Designing a minibinder against a Bacillus YopX domain protein

The target is a YopX protein domain-containing protein from Bacillus. Its binding site is mainly a surface of β-strands rich in aromatic side chains, bordered by charged residues and an acidic C-terminal tail.

Target sequence: MEFEKGYKILSESGYETTVEFTKVFFGIKQIWFRDLNGFLTWNTSDRLKLLSKGKAPEVKVYKETEVIQKMLDGHIVKLKSEDNATGLLRKYENGLVLVRSMKPFDKWEECQRPLAFYLNNEFVDYEEPLDYEPE

Starting minibinder, 67 residues: KIRYYKVNGDLLASVYRMGDEVMAPVYDKKTKKTNQYLLEKMPEDGDEVKAYDLRKKKYVTLNFKKI

All structures and outcomes described here are predictions from a model, and none has been measured in an experiment.

In the starting complex, binder I2, S14, Y16 and P25 gather around target W32, while binder L12, P25 and Y27 lie against target W42. Binder S14 also hydrogen-bonds to target Q30 and W42. Each mutant is made from the best design so far, called the parent, and is compared with it.

1. Y4->W + Q36->K scores far below the starting design. In the parent, binder Y4 lies on the first strand against target K23, F25 and Q30 and hydrogen-bonds to Q30, while binder Q36, on the fourth strand, bonds to the backbone of target L40. The mutant cannot be placed reliably on the target. Tryptophan is bulkier than tyrosine and lacks its hydroxyl, and lysine lacks the glutamine amide, so either edit could disturb a hydrogen bond.

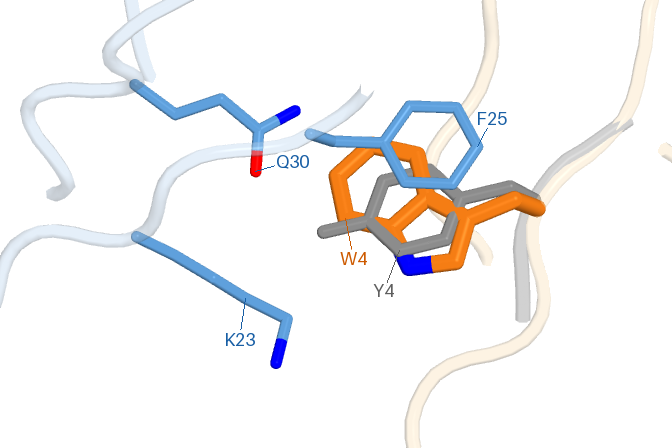
Binder Y4->W overlaid on the parent's pose, with the old side chain gray, the new one orange, and target K23, F25 and Q30 blue. Only one of the repeated predictions is pictured each time, with dashes for its possible hydrogen bonds; a bond that most other predictions lack is treated as absent in the text.

2. I67->R is disfavored by the calculation. The binder's last residue, an isoleucine in a loop, rests against target F25 and F26, and with arginine there the model settles on no clear binding arrangement. The likely cost is the exchange of a compact nonpolar cover for these rings for a flexible, charged side chain.

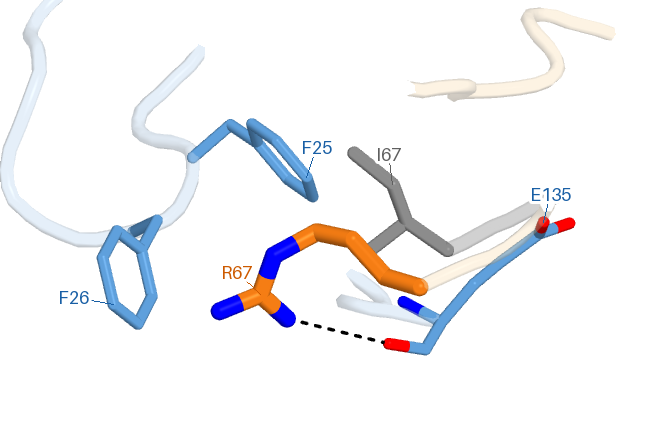
Binder I67->R with target F25, F26 and E135.

3. With P25->N, the modelled interface deteriorates sharply. Binder P25 sits on the third strand at the center of the site, touching target W32, T41 and W42. The mutant's contacts are too uncertain to read. Proline's small nonpolar ring plausibly fits between the two tryptophans, where a polar amide would be costly to bury.

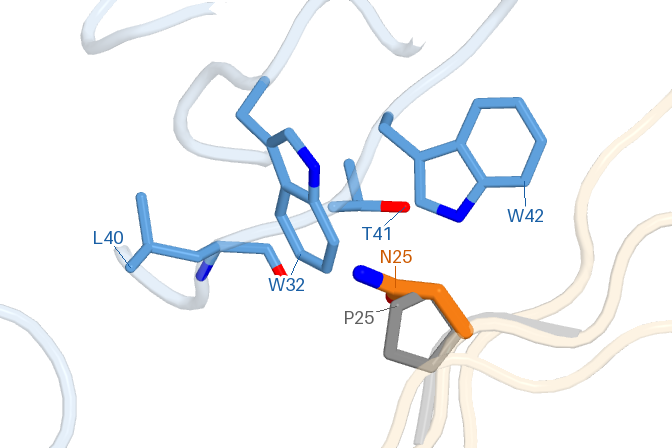
Binder P25->N superimposed on the parent's pose, with target W32, L40, T41 and W42.

4. M18->R + K32->G scores above the parent, and both edits are carried forward. On the binder's second strand, M18 only grazes target R34 and L40, whereas R18 lies against target F39. On the fourth strand, binder K32 gives up a salt bridge to target D46, along with packing and a backbone hydrogen bond to target R47, and the backbone of G32 bonds to target N43 instead. Arginine can pack well on an aromatic ring, and glycine may let the strand adjust, but neither edit can be credited alone.

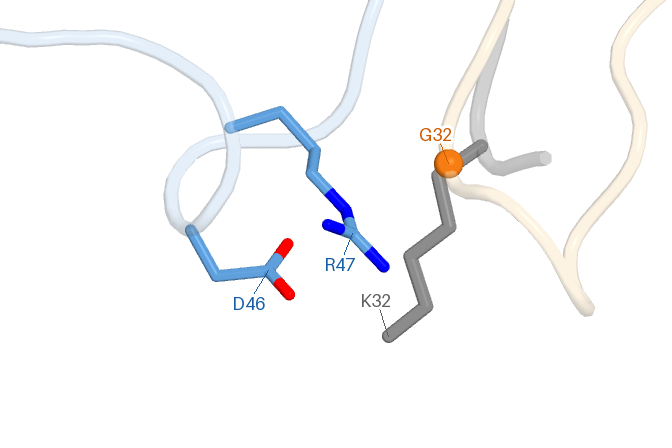
Binder K32->G with target D46 and R47.

5. Y16->L is strongly disfavored. Binder Y16, on the second strand, presses against target W32 and L40 and hydrogen-bonds to the L40 backbone. No dependable complex emerges for the mutant. Leucine is hydrophobic but has neither the flat ring nor the hydroxyl, which suggests that nonpolar character alone is insufficient here.

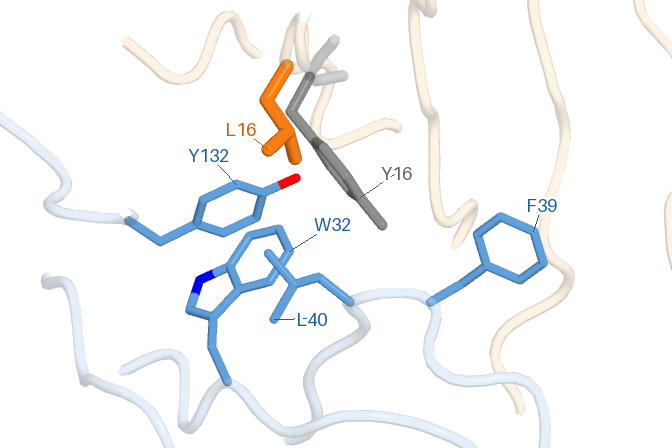
Binder Y16->L with target W32, F39, L40 and Y132.

6. The modelled interface improves with Y27->H, and this mutant becomes the parent. At this third-strand position of the binder, both rings contact target W42, so histidine preserves the packing with a smaller, more polar side chain. Elsewhere, binder R3 gains a salt bridge to target E135. A small adjustment of the whole fit is possible, but the local contacts do not explain the gain.

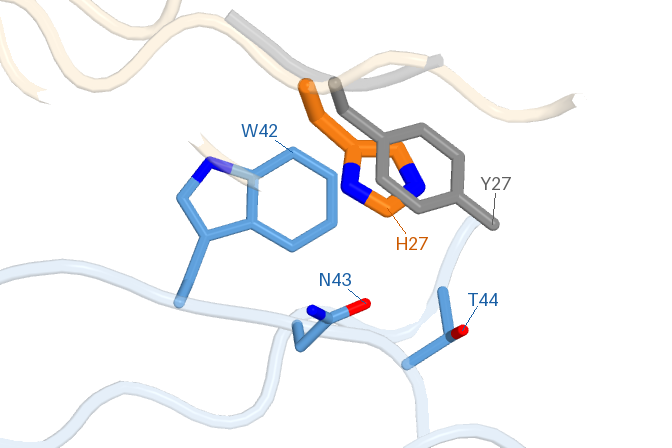
Binder Y27->H with target W42, N43 and T44.

7. Y16->T falls far below the parent. The binder's tyrosine packs against target W32 and L40 and bonds to the L40 backbone, while the threonine mutant has no well-defined placement. Threonine does offer a hydroxyl, but on a short, branched side chain. Taken with the leucine result, this suggests that the position needs tyrosine's reach and aromatic surface.

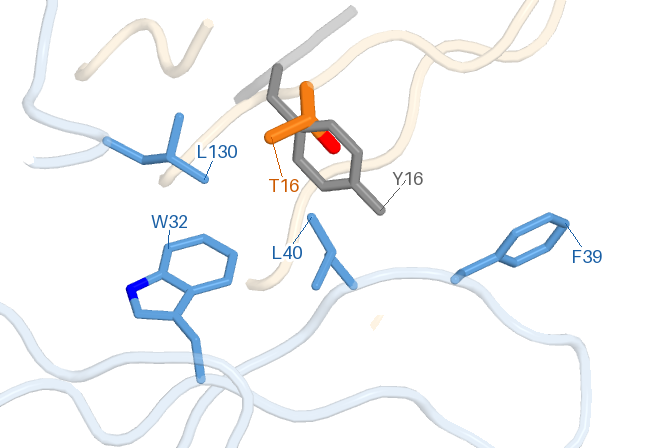
Binder Y16->T with target W32, F39, L40 and L130.

8. The calculation disfavors K1->Y + T34->E. At the binder's N terminus, K1 touches target E133, whereas Y1 finds no lasting partner. On the fourth strand, binder T34 hydrogen-bonds to the backbone of target W42. Glutamate replaces that bond with bonds to target S13, N43 and the E12 backbone and packs against target F33 and T41, while binder I67 picks up target F26. More contacts therefore need not make a better design. Removing a positive charge beside the acidic tail, or partly burying a carboxylate, may outweigh them.

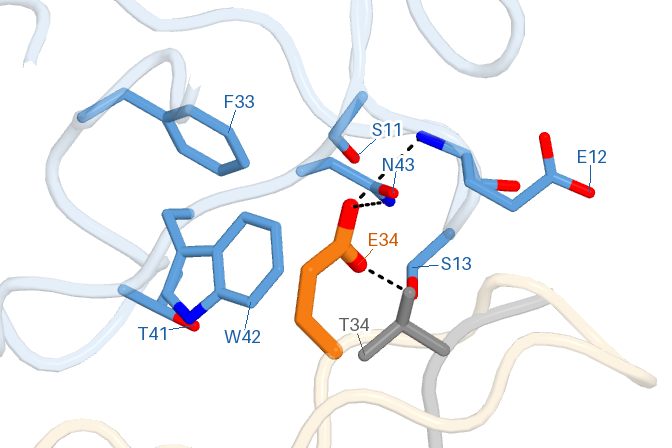
Binder T34->E with target S11, E12, S13, F33, T41, W42 and N43.

9. G32->E makes the modelled interface deteriorate badly. The backbone of binder G32 bonds to target N43 in the parent, and the mutant's position on the target is unresolved. The lysine originally here paired with target D46, so glutamate may be repelled by that same acid. Losing glycine's backbone freedom could add to the cost.

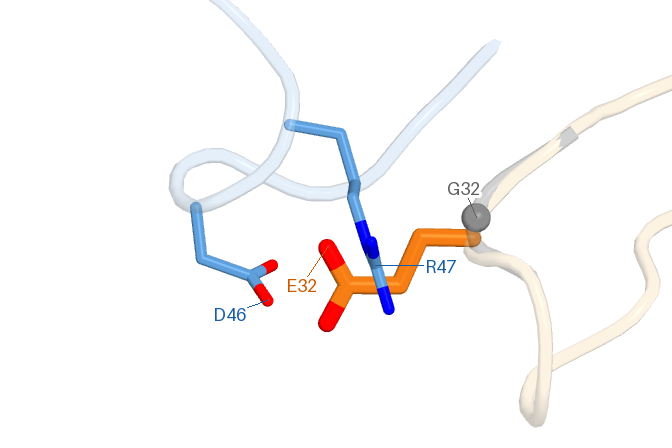
Binder G32->E overlaid on the parent's pose, with target D46 and R47.

10. K33->Y + Y52->F is favored by the calculation, and the pair is kept. Binder K33, on the fourth strand, has no persistent target contact, but Y33 rests against target E12. The backbone of neighboring binder T34 gains a hydrogen bond to E12 as well, while binder T31 loses its backbone bond to target R47. Binder position 52, on the fifth strand, makes no stable contact with either ring. The visible changes point toward Y33, although an effect of F52 on the binder's own fold cannot be excluded.

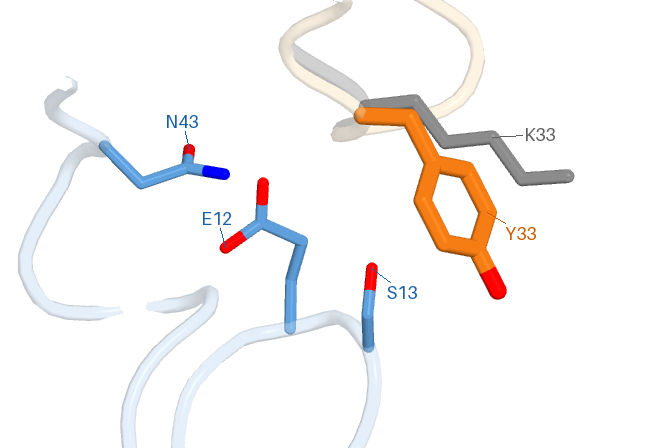
Binder K33->Y with target E12, S13 and N43.

11. R17->T scores far below the new parent. Binder R17 reaches from the second strand to target E135, and threonine keeps no regular contact with the target. Two other links to the tail also disappear: the salt bridge from binder R3 to target E135, and the packing of binder Y16 against target Y132. A short, neutral side chain may suit this acidic region poorly, though the lost contacts need not themselves be the cause.

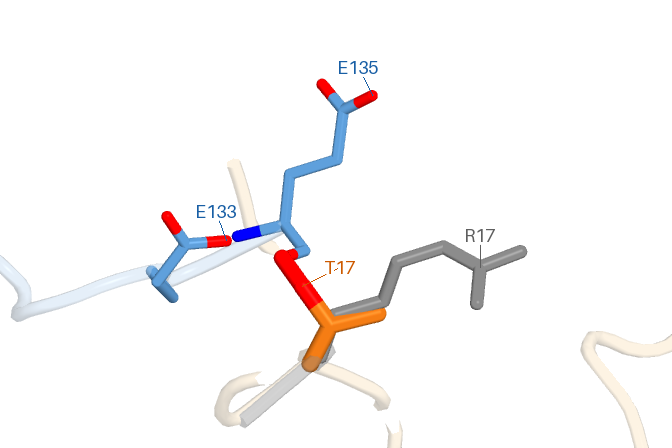
Binder R17->T with target E133 and E135.

12. K29->A scores about level with the parent, which is retained. This binder loop residue hydrogen-bonds to target R47 through its backbone, and alanine does the same, so the lysine side chain appears dispensable. The links from binder R3 to target E135 and from binder Y16 to target Y132 vanish here too. Their loss alone is thus unlikely to explain the large drop with R17->T.

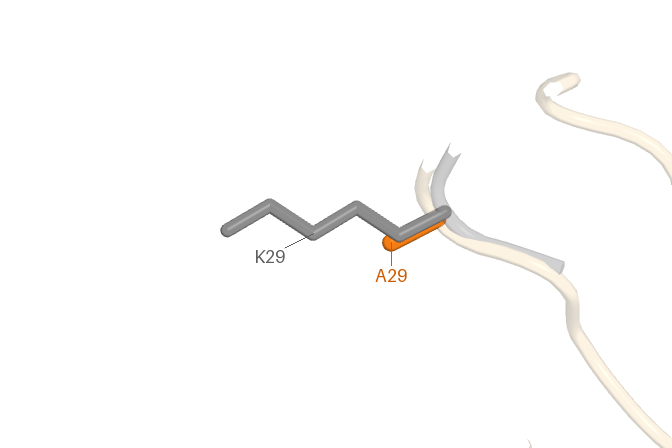
Binder K29->A, with no target residue near enough to be drawn.

13. The calculation is essentially indifferent to R17->K, and the parent keeps its arginine. Lysine loses the steady contact with target E135, and binder Y16 again parts from target Y132. Since lysine and threonine both give up the direct contact but only threonine is penalized, what probably matters at binder position 17 is a long, positively charged side chain near the acidic tail.

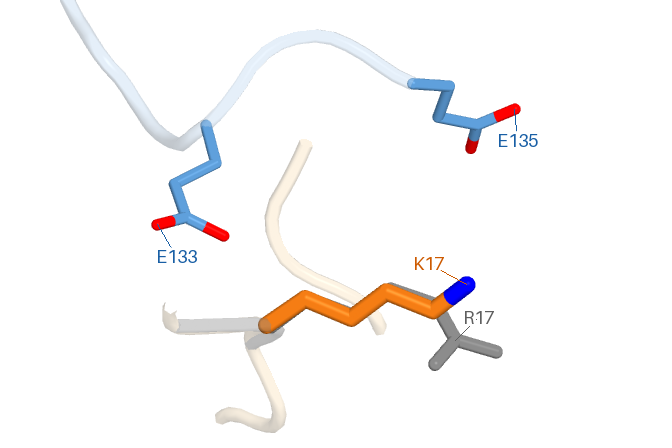
Binder R17->K with target E133 and E135.

14. K1->H + Y16->R is heavily disfavored. In the parent, binder K1 makes backbone-to-backbone hydrogen bonds with target P134 and E135. Binder Y16 by now touches target W32, L40, Y132 and P134 and retains its bond to the L40 backbone. The mutant yields no trustworthy geometry. Given the other replacements of Y16, putting a charge among these largely nonpolar groups is the likelier cause, but the two edits are not separated.

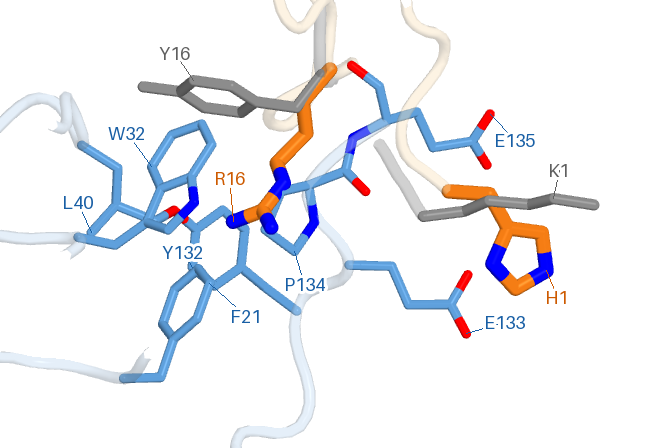
Binder K1->H + Y16->R superimposed on the parent's pose, with target F21, W32, L40, Y132, E133, P134 and E135.

15. With I2->K + Q36->N, the modelled interface deteriorates greatly. Binder I2, in the N-terminal loop, nestles against target F21, K23 and W32 and pairs its backbone with that of target P134, while binder Q36 bonds to the target L40 backbone. The model cannot position this mutant with confidence. Lysine would bring a charge beside two aromatic rings and another lysine, and asparagine may be too short to keep the glutamine's bond. Either or both could be responsible.

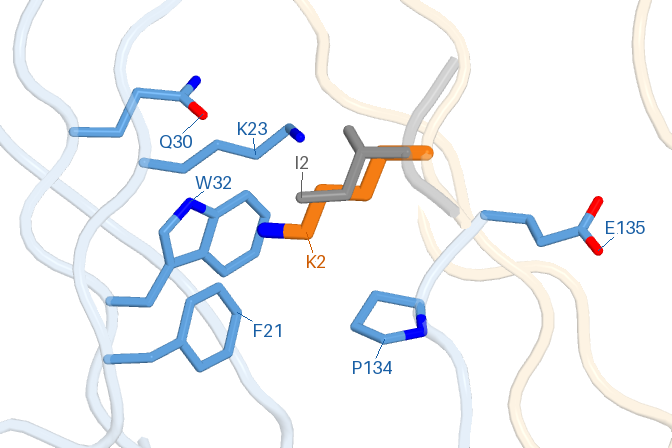
Binder I2->K overlaid on the parent's pose, with target F21, K23, Q30, W32, P134 and E135.

16. R17->V + P25->T lands far below the parent. Binder R17 contacts target E135 and binder P25 fits against target W32, T41 and W42, but where their replacements sit is uncertain. Valine removes the positive charge near the tail, and threonine puts a branched, polar group between the tryptophans. Each resembles an earlier disfavored single edit, so both may contribute.

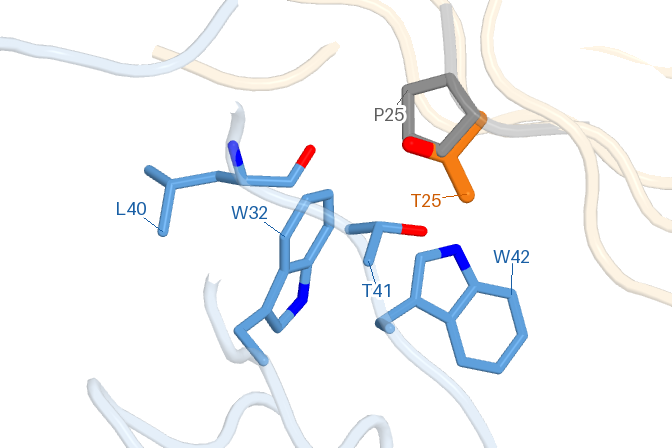
Binder P25->T superimposed on the parent's pose, with target W32, L40, T41 and W42.

17. The calculation strongly disfavors M23->L + P25->Y. Both positions lie on the binder's third strand, M23 against target F39 and P25 against target W32, T41 and W42. No reliable docked structure results. Leucine is a fairly conservative replacement, whereas tyrosine is probably too large for the space that proline fills, although this pair cannot establish which edit does the harm.

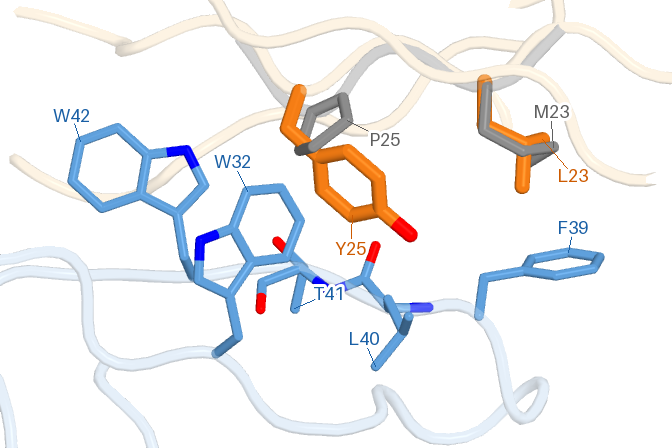
Binder M23->L + P25->Y overlaid on the parent's pose, with target W32, F39, L40, T41 and W42.

The best design overall is mutant 10, which carries M18->R + Y27->H + K32->G + K33->Y + Y52->F. It scores far above the starting design, and its interface is predicted with confidence.

Final sequence: KIRYYKVNGDLLASVYRRGDEVMAPVHDKKTGYTNQYLLEKMPEDGDEVKAFDLRKKKYVTLNFKKI

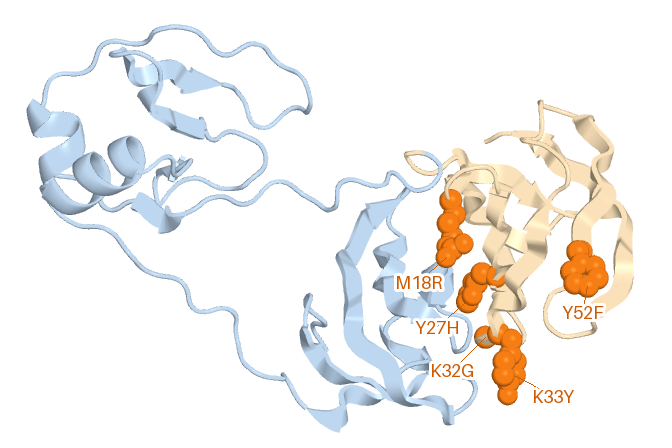
The whole final complex, with the target pale blue, the binder pale orange, and side chains that differ from the start shown as orange spheres.

Against this target, the predictions favor a close fit around target W32 and W42. The clearest preferences are for tyrosine at binder position 16, combining ring packing with a hydrogen bond to the target L40 backbone, and for compact proline at position 25. Nonpolar binder I2 and I67 cover aromatic residues at the margins, while binder Y4, S14, T34 and Q36 supply hydrogen bonds. The evidence for I2, Y4, T34 and Q36 comes only from paired edits, and S14 is untested.

Around this core, the predictions favor arginine or lysine at binder position 17 near the acidic tail, and histidine at 27 against target W42. Binder R18 beside target F39, binder G32 beside target N43 and binder Y33 beside target E12 are also favored, each as part of a pair of edits. The changes to avoid on the binder are aliphatic, short or charged replacements for Y16, polar or bulky residues at 25, short neutral residues at 17, an acid at 32, and positive charges in place of the isoleucines that cover the target's aromatic rings.